Replacements at the interface of a 65-residue minibinder for a TIGR04076 family protein

The target is a TIGR04076 family protein from an unclassified Desulfovibrio; the sequence shown may be only one domain of it. The binding effects described here were all computed from predicted structures, as were the structures themselves, and none was measured.

Target sequence: MKEYPANRLPLSMGNARKPLRITVVRTTELKDIYGDTPPKGLCGQTEMTCPCFKVGDCYMVTDKGGKPPADFPCAWAWHDLFQVVLGLQLGGNYPEFEEGVYYASCTNGLHPVFFRLERVE

The site combined a helical face with nearby loops. The helices supplied Ala75, Trp76, His79, Phe82, Gln83, Leu86 and Leu90, a largely greasy surface with a few polar groups. The loops brought Arg17, Lys64 and Lys67, which are positively charged, and Gly65 and Gly66, which expose their backbone.

Starting binder: NLEGMTIAEAIKYVNRELDKYQDELMMELYDRIKAGEDEEEVNKEIQQKFFDGHEKMDDLLDELN

Here is the predicted structure of the unmutated complex.
């Protein structure tokens, strides 16, 4: 991941954070990634797909990124997005993507979920 | 802790602190489940702690102003 351009913001930024929209753009299934011999957990069965997200789920980030949307269901995924949430909210852009846009995934190695983050008006 | 940092440095710092916290919370989660506590309830509690940690770190980030 490239360095955030947030260092372009004024040091004394008391400004409102820009709102974001986060959309689930893809979920995955364990079997599609690993085939017929999926990883086994220490305690038994492994979930076939993420129990928290489905494609099309949409979350509005209208406050600071430290306060996730109230209905965001997974603190682990929130952590995976957090740096980009902060960077986008503070006016940063990433050269691999359009202005105000980033694509990310959670770090779940079994059934990762993919998100599109975008700054909104 | 954040005195003298650029915004980019501060974002990296709070993220590293949250990584450490995640490790602690994951160990607590597994230990409590092994001790026989209800998995669904422990998971909810641990995740709320992690969300709360993010709020604290973002509040710290705001103090750079």
């Amino acid at each position: 991941m490239k360095e955030y351009p947030a260092n372009r913001l004024p040091l004394s930024m008391g400004n409102a954070r820009k709102p974001l929209r986060i959309t689930v753009v893809r979920t995955t299934e364990l079997k599609d990634i690993y085939g017929d011999t999926p990883p086994k957990g220490l305690c038994g069965q492994t979930e076939m797909t993420c129990p928290c997200f489905k494609v099309g789920d949409c979350y509005m980030v209208t406050d600071k990124g430290g306060k996730p949307p109230a209905d965001f269901p997974c603190a682990w995924a929130w952590h995976d997005l957090f740096q980009v949430v902060l960077g986008l909210q503070l006016g940063g852009n990433y050269p691999e993507f359009e202005e105000g846009v980033y694509y990310a995934s959670c770090t779940n190695g079994l059934h990762p979920v993919f998100f599109r983050l975008e700054r909104v008006e | 802790n954040l005195e003298g940092m650029t915004i980019a440095e501060a974002i990296k710092y709070v993220n590293r602190e949250l990584d450490k916290y995640q490790d602690e919370l994951m160990m607590e989660l597994y230990d409590r489940i092994k001790a026989g506590e209800d998995e669904e309830e422990v998971n909810k509690e641990i995740q709320q702690k992690f969300f709360d940690g993010h709020e604290k770190m973002d509040d710290l980030l705001d103090e750079l102003n």

The binder met this site with two helices. Its Leu18, Ile46 and Phe50 covered the target's aromatic residues, while its Asp58, Asp59 and Asp62 faced the charged loops. Each trial was compared with the template, the best design so far. A trial predicted to bind better became the new template; otherwise its replacements were dropped.

Trial 1. The replacements were Gln47 to Asn and Asp58 to Glu, both on the binder's second helix. With both made, binding to the target would probably be badly compromised. Gln47 had hydrogen-bonded to the backbone of target Ala75 and lain against Trp76; Asn47 kept the bond but lost Trp76, perhaps because it is shorter. Glu58 kept the salt bridge to target Arg17 but bonded to the backbone of Gly66 alone, not Gly65 as well. Binder Asp59 also lost its salt bridge to Lys64. The two effects cannot be separated.

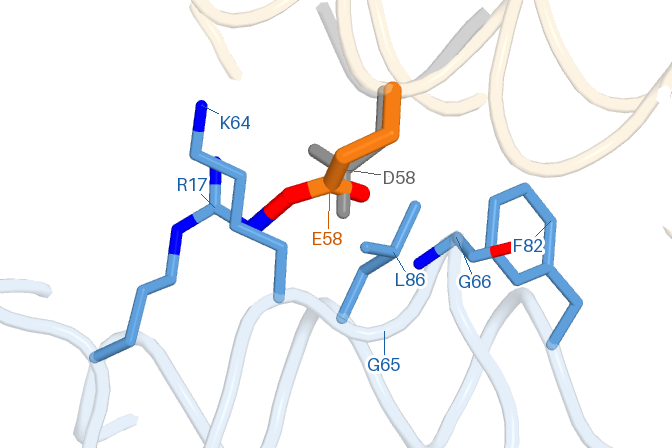
Binder Asp58 to Glu, with the old side chain in gray, the new one in orange and target residues Arg17, Lys64, Gly65, Gly66, Phe82 and Leu86 in blue. Only one of the repeated predictions is pictured each time, with dashes for its possible hydrogen bonds; some don't hold up in repeat predictions, and the text doesn't count them.

Trial 2. The replacements were Lys12 to Asn and Met26 to Lys, on the first helix. The double variant looked, by prediction, like a better binder than the template, and both changes were carried forward. Lys12 had formed a salt bridge with target Glu3, which Asn12 gave up for a marginal contact with Gln83. Lys26 still covered target Trp76, as Met26 had. Binder Leu64 gained a contact with target Leu11. These contacts do not clearly explain the gain.

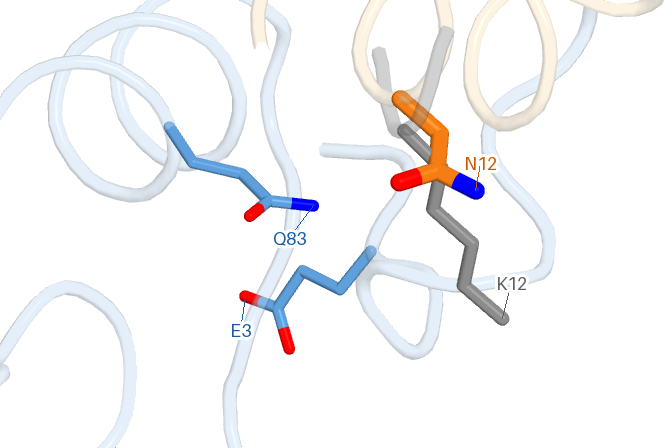
Binder Lys12 to Asn, shown with target residues Glu3 and Gln83.

Trial 3. The replacements were Ile11 to Thr, Asp58 to Ile and Leu64 to Phe. Their predicted status: affinity greatly diminished versus the template. Thr11 all but lost the greasy contacts Ile11 had made with target Gln83 and Leu86. Ile58 gave up the salt bridge to Arg17 and the hydrogen bonds to the backbone of Gly65 and Gly66, touching those glycines and Phe82 instead. Phe64 lost Leu11. A nonpolar side chain at 58 probably could not replace the lost polar bonds, but the trial does not isolate that change.

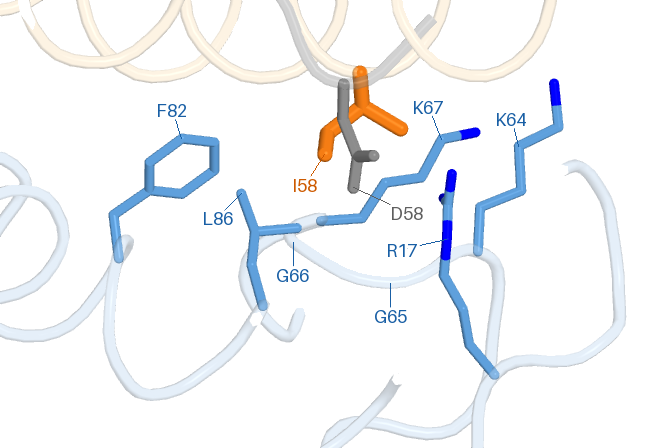
Binder Asp58 to Ile, shown with target residues Arg17, Lys64, Gly65, Gly66, Lys67, Phe82 and Leu86.

Trial 4. The only replacement was Phe50 to His, in the middle of the second helix. If it were made, binding would probably be badly compromised. Phe50 had lain against target Ala75, Trp76 and His79, and His50 reached the same three. The loss may therefore reflect the character of the side chain: histidine is more polar than phenylalanine and less suited to a greasy surface.

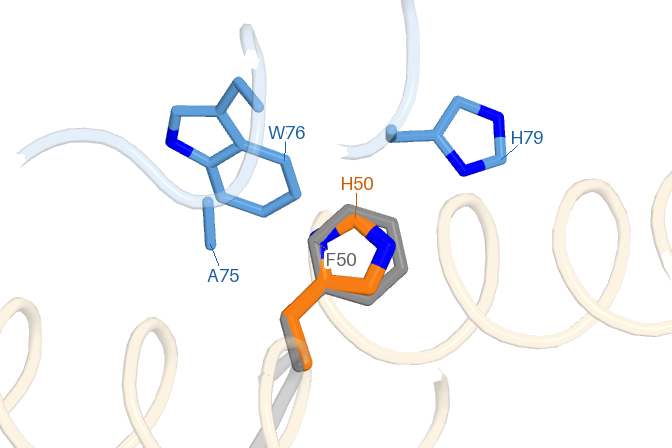
Binder Phe50 to His, shown with target residues Ala75, Trp76 and His79.

Trial 5. The replacements were Gln22 to Ala and Glu55 to Val. The pair looked, by prediction, like neither a better nor a worse binder than the template, which stayed in place. Ala22 kept only a trace of Gln22's contact with target Trp76. Val55 preserved the backbone-to-backbone hydrogen bond with Gly66 and added contacts with Gly66 and Lys67. Gains at one position may have offset losses at the other.

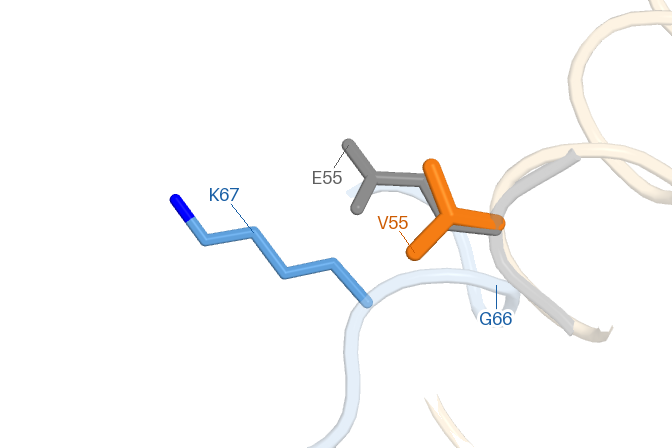
Binder Glu55 to Val, shown with target residues Gly66 and Lys67.

Trial 6. The replacements were Gln47 to Ile and Asp59 to Leu. Their predicted status: affinity greatly diminished versus the template. Ile47 lost the hydrogen bond to the backbone of target Ala75 and nearly all contact there. Leu59 lost the salt bridge to Lys64 and found no lasting partner. Neither nonpolar side chain could supply the polar bond it displaced, a likely reason for the drop, though the shares are unknown.

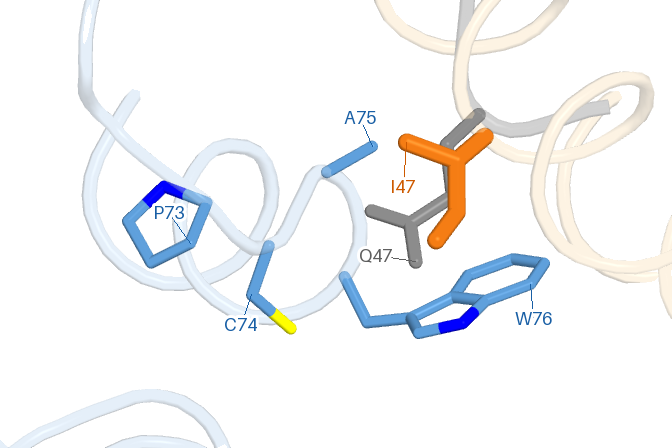
Binder Gln47 to Ile, shown with target residues Pro73, Cys74, Ala75 and Trp76.

Trial 7. The only replacement was Leu18 to Trp, on the first helix. If it were made, binding would probably be badly compromised. Leu18 had sat against target Phe82, whereas Trp18 could not be placed with confidence. Tryptophan is much larger, so it may simply have been too bulky for the space.

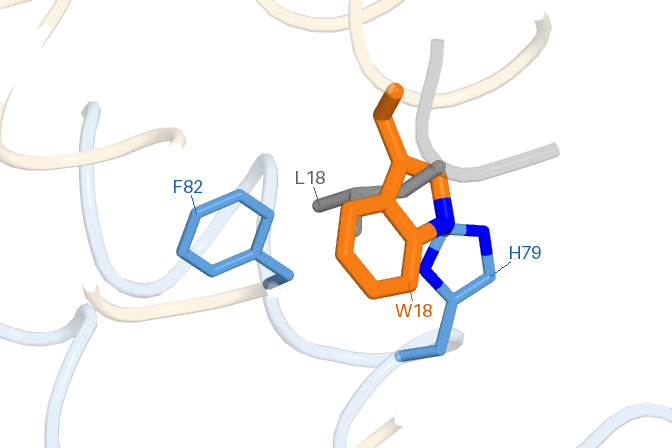
Binder Leu18 to Trp, shown with target residues His79 and Phe82.

Trial 8. The replacements were Met5 to Phe and Asp62 to Glu. The pair looked, by prediction, like neither a better nor a worse binder than the template. Met5 had only grazed target Leu11, and Phe5 held no stable contact. Glu62 kept the salt bridges to Arg17 and Lys64, as expected of a side chain with the same charge.

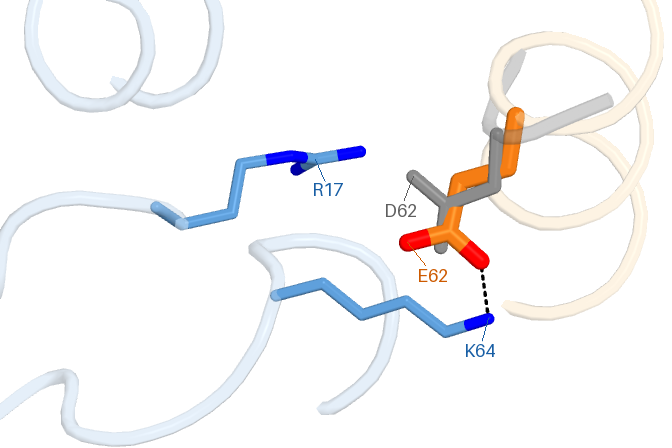
Binder Asp62 to Glu, shown with target residues Arg17 and Lys64.

Trial 9. The replacements were Asp19 to His, Phe50 to Ile and Asp59 to Lys. Their predicted status: affinity diminished versus the template. His19 retained the hydrogen bond to target His79. Ile50 still met Ala75 and Trp76 but lost His79, and Lys59 lost the salt bridge to Lys64, whose positive charge it shares. Binder Leu61 and Leu64 also lost contacts with Leu86 and Leu11. No single change can be blamed.

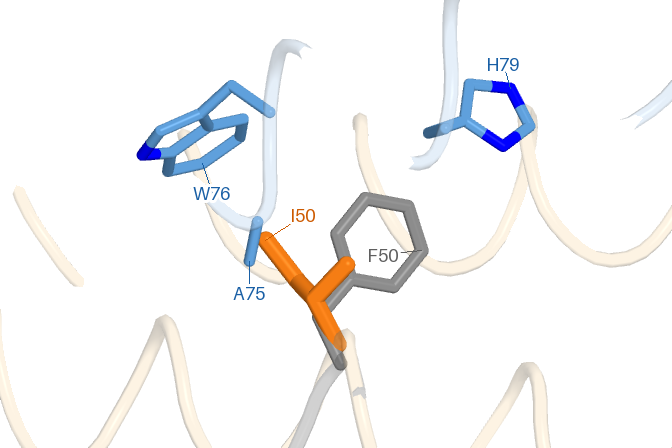
Binder Phe50 to Ile, shown with target residues Ala75, Trp76 and His79.

Trial 10. The replacements were Ile7 to Leu and Ile11 to Met, near the start of the first helix. If both were made, binding would probably be untouched. Leu7 kept target Leu90 but lost Leu9, Pro10 and Leu11. Met11 kept Leu86, lost Gln83 and picked up Tyr4 and Leu9. One greasy side chain stood in for another, which may be why little changed.

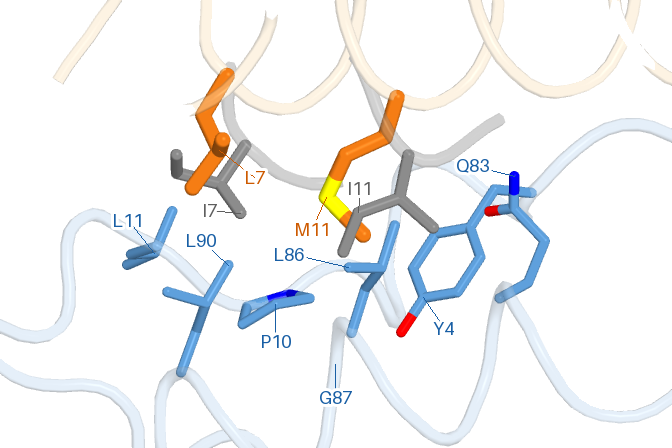
Binder Ile7 to Leu and Ile11 to Met, shown with target residues Tyr4, Pro10, Leu11, Gln83, Leu86, Gly87 and Leu90.

Trial 11. The replacements were Asp19 to Asn, His54 to Tyr and Asp62 to Glu. The triple variant looked, by prediction, like a far worse binder than the template. Asp19 and His54 had both hydrogen-bonded to target His79, and His54 had also touched Gly66, Trp78 and Phe82. None of the three new side chains could be positioned reliably. Since Asp62 to Glu had been harmless alongside another change in Trial 8, suspicion falls on positions 19 and 54, which remain unseparated.

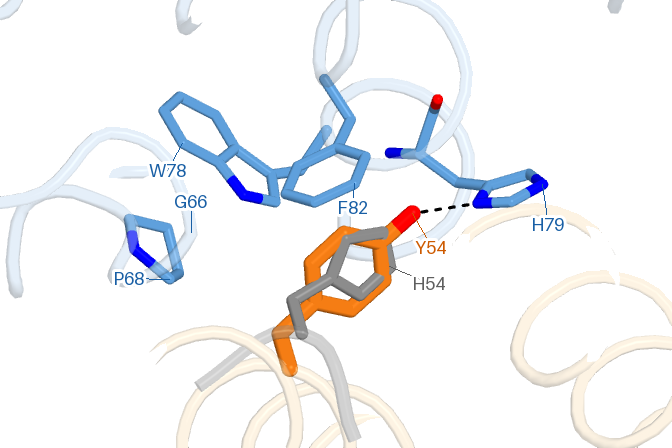
Binder His54 to Tyr, shown with target residues Gly66, Pro68, Trp78, His79 and Phe82.

Trial 12. The only replacement was Asp62 to Pro, near the end of the second helix. Its predicted status: affinity retained from the template. Pro62 lost the salt bridges to target Arg17 and Lys64 and made no steady contact. Elsewhere, binder Ile11 reached Leu90, Asn15 hydrogen-bonded to the backbone of Gln83, and Asp58 touched Phe82. These gains may have balanced the lost charge pairing.

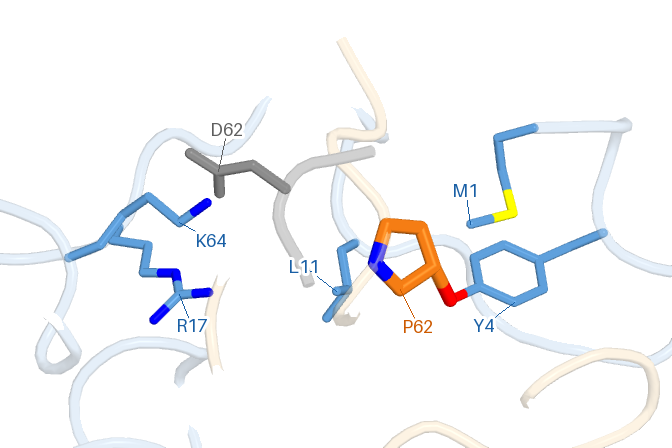
Binder Asp62 to Pro, shown with target residues Met1, Tyr4, Leu11, Arg17 and Lys64.

Trial 13. The replacements were Asn43 to Asp, Glu55 to Ala and Asp62 to Ala. If all three were made, binding would probably be improved, and they joined the template. Asp43 stayed at the edge of target Trp76, much as Asn43 had. Ala55 lost the backbone bond to Gly66, and Ala62 lost the salt bridges to Arg17 and Lys64. In return, binder Phe51 gained Phe72 and Asp59 gained a salt bridge to Lys67. The contacts do not show which replacement helped.

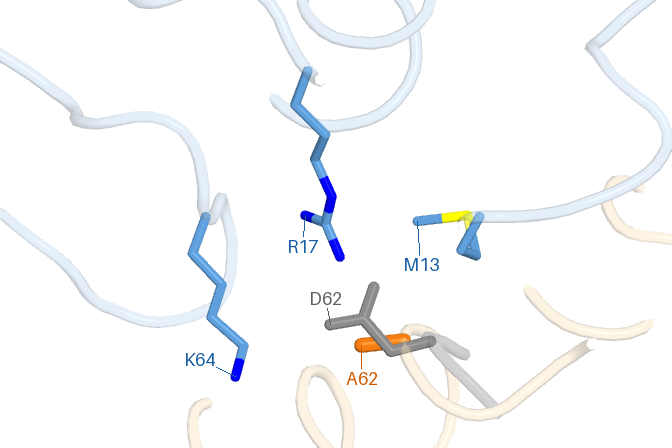
Binder Asp62 to Ala, shown with target residues Met13, Arg17 and Lys64.

Trial 14. The only replacement was Glu39 to Pro, at the edge of the interface. The variant looked, by prediction, like neither a better nor a worse binder than the template. Glu39 had merely brushed target Cys43, and Pro39 did not hold even that, so there was little to lose.

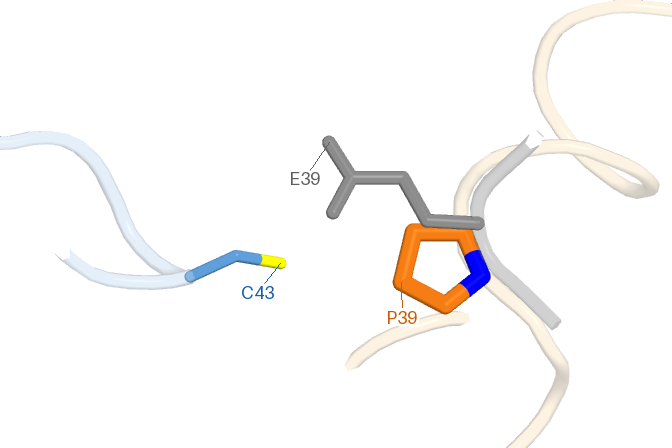
Binder Glu39 to Pro, shown with target residue Cys43.

Trial 15. The only replacement was Ile46 to Phe, on the second helix. Its predicted status: affinity greatly diminished versus the template. Ile46 had rested on target Trp76, but Phe46 found no steady contact. Binder Asp43 gained a hydrogen bond to Trp76, evidently not enough to compensate. The larger ring probably did not fit where isoleucine had.

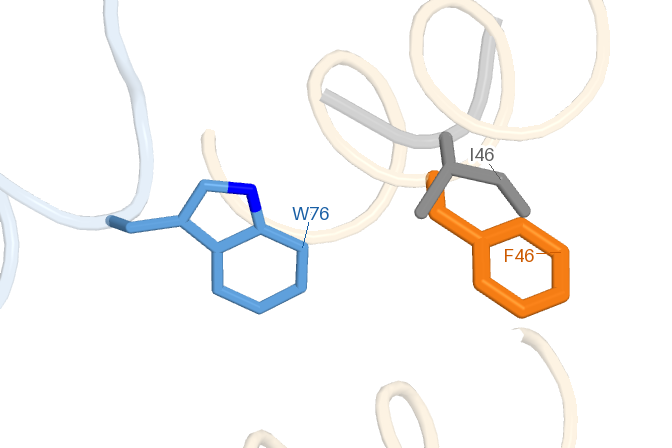
Binder Ile46 to Phe, shown with target residue Trp76.

Trial 16. The only replacement was Leu18 to Thr. If it were made, binding would probably be untouched. Thr18 still touched target Phe82 and added a hydrogen bond to His79, which may have made up for its smaller greasy surface. Binder Leu2, Met5 and Thr6 also gained contacts with target Leu11 and Arg8.

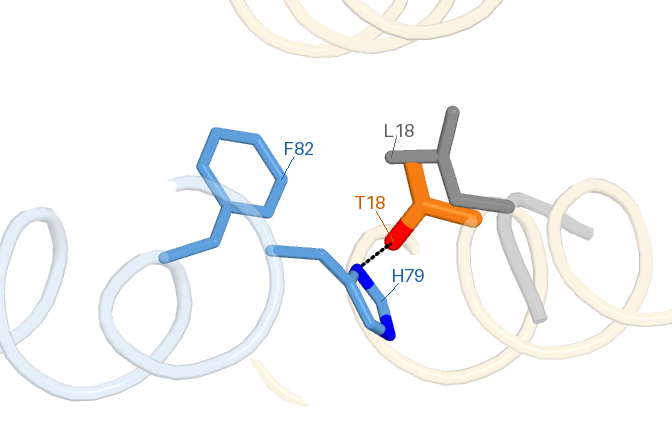
Binder Leu18 to Thr, shown with target residues His79 and Phe82.

Trial 17. The replacements were Leu18 to Met and Phe50 to Leu. The pair looked, by prediction, like a worse binder than the template. Met18 lost target Phe82 and only skimmed His79. Leu50 kept Ala75 and Trp76 but lost His79, perhaps because it lacks the broad ring of phenylalanine. The two changes were not tested apart.

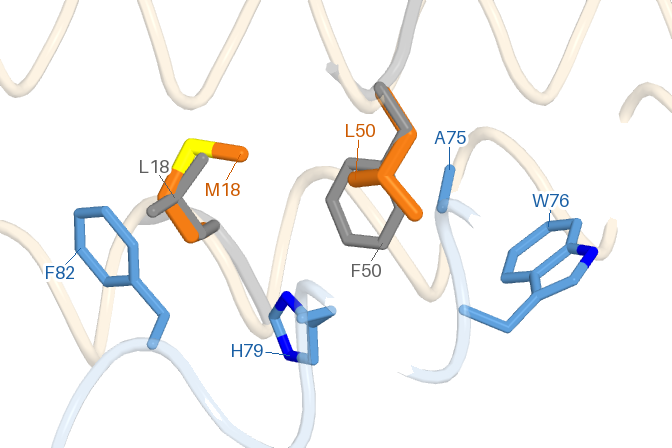
Binder Phe50 to Leu and Leu18 to Met, shown with target residues Ala75, Trp76, His79 and Phe82.

Trial 18. The only replacement was Asp58 to Ser. Its predicted status: affinity improved over the template, so it was carried forward. Asp58 had held a salt bridge to target Arg17 and a hydrogen bond to the backbone of Gly66. Ser58 lost the first but hydrogen-bonded to the backbone of Gly65, Gly66 and Lys67. A small, uncharged polar side chain seems to suit this stretch of exposed backbone.

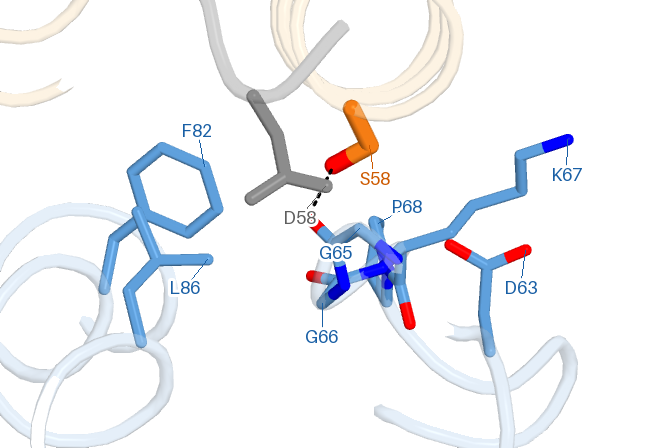
Binder Asp58 to Ser, shown with target residues Asp63, Gly65, Gly66, Lys67, Pro68, Phe82 and Leu86.

The design from Trial 18 was the best overall, and it was predicted to bind far better than the starting binder. It carried Asn12, Lys26, Asp43, Ala55, Ser58 and Ala62.

Final binder: NLEGMTIAEAINYVNRELDKYQDELKMELYDRIKAGEDEEEVDKEIQQKFFDGHAKMSDLLAELN

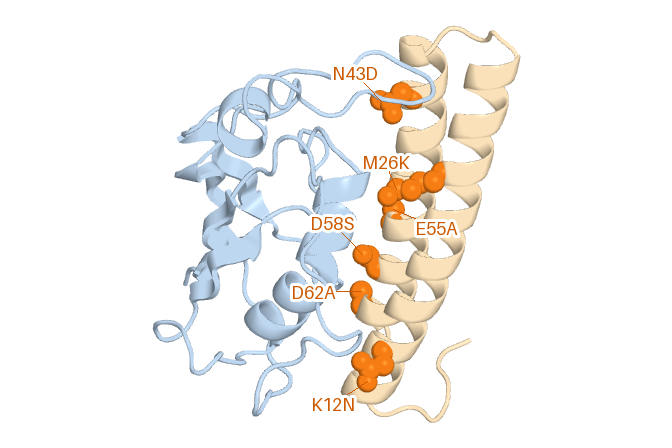
The whole final complex, with the target in pale blue, the binder in pale orange and the side chains that differ from the start as orange spheres.

What this target wants from a binder

The predictions favor a greasy, well-fitted core around target Trp76, His79 and Phe82. Binder position 50 wants phenylalanine: histidine alone was strongly unfavorable, and isoleucine and leucine appeared only in weaker combinations. Position 46 wants isoleucine rather than the larger phenylalanine. Position 18 accepts leucine or threonine but not tryptophan; methionine remains unresolved. Positions 7 and 11 tolerated a swap among greasy side chains.

Polar groups matter where they meet a matching partner. Position 58 favors serine, which bonds to the backbone of the glycine loop; glutamate and isoleucine there belonged to much weaker variants. Glutamine at 47 is best kept, since both variants that changed it fell sharply, though each carried a second change. Asp19, His54 and Asp59 also deserve caution, for similar reasons and with similar doubt.

Position 62 is forgiving: its salt bridges could be lost without predicted harm. Position 39 is equally relaxed. Above all, the predictions advise against oversized rings in tight places and against nonpolar side chains where the target offers its backbone for hydrogen bonding.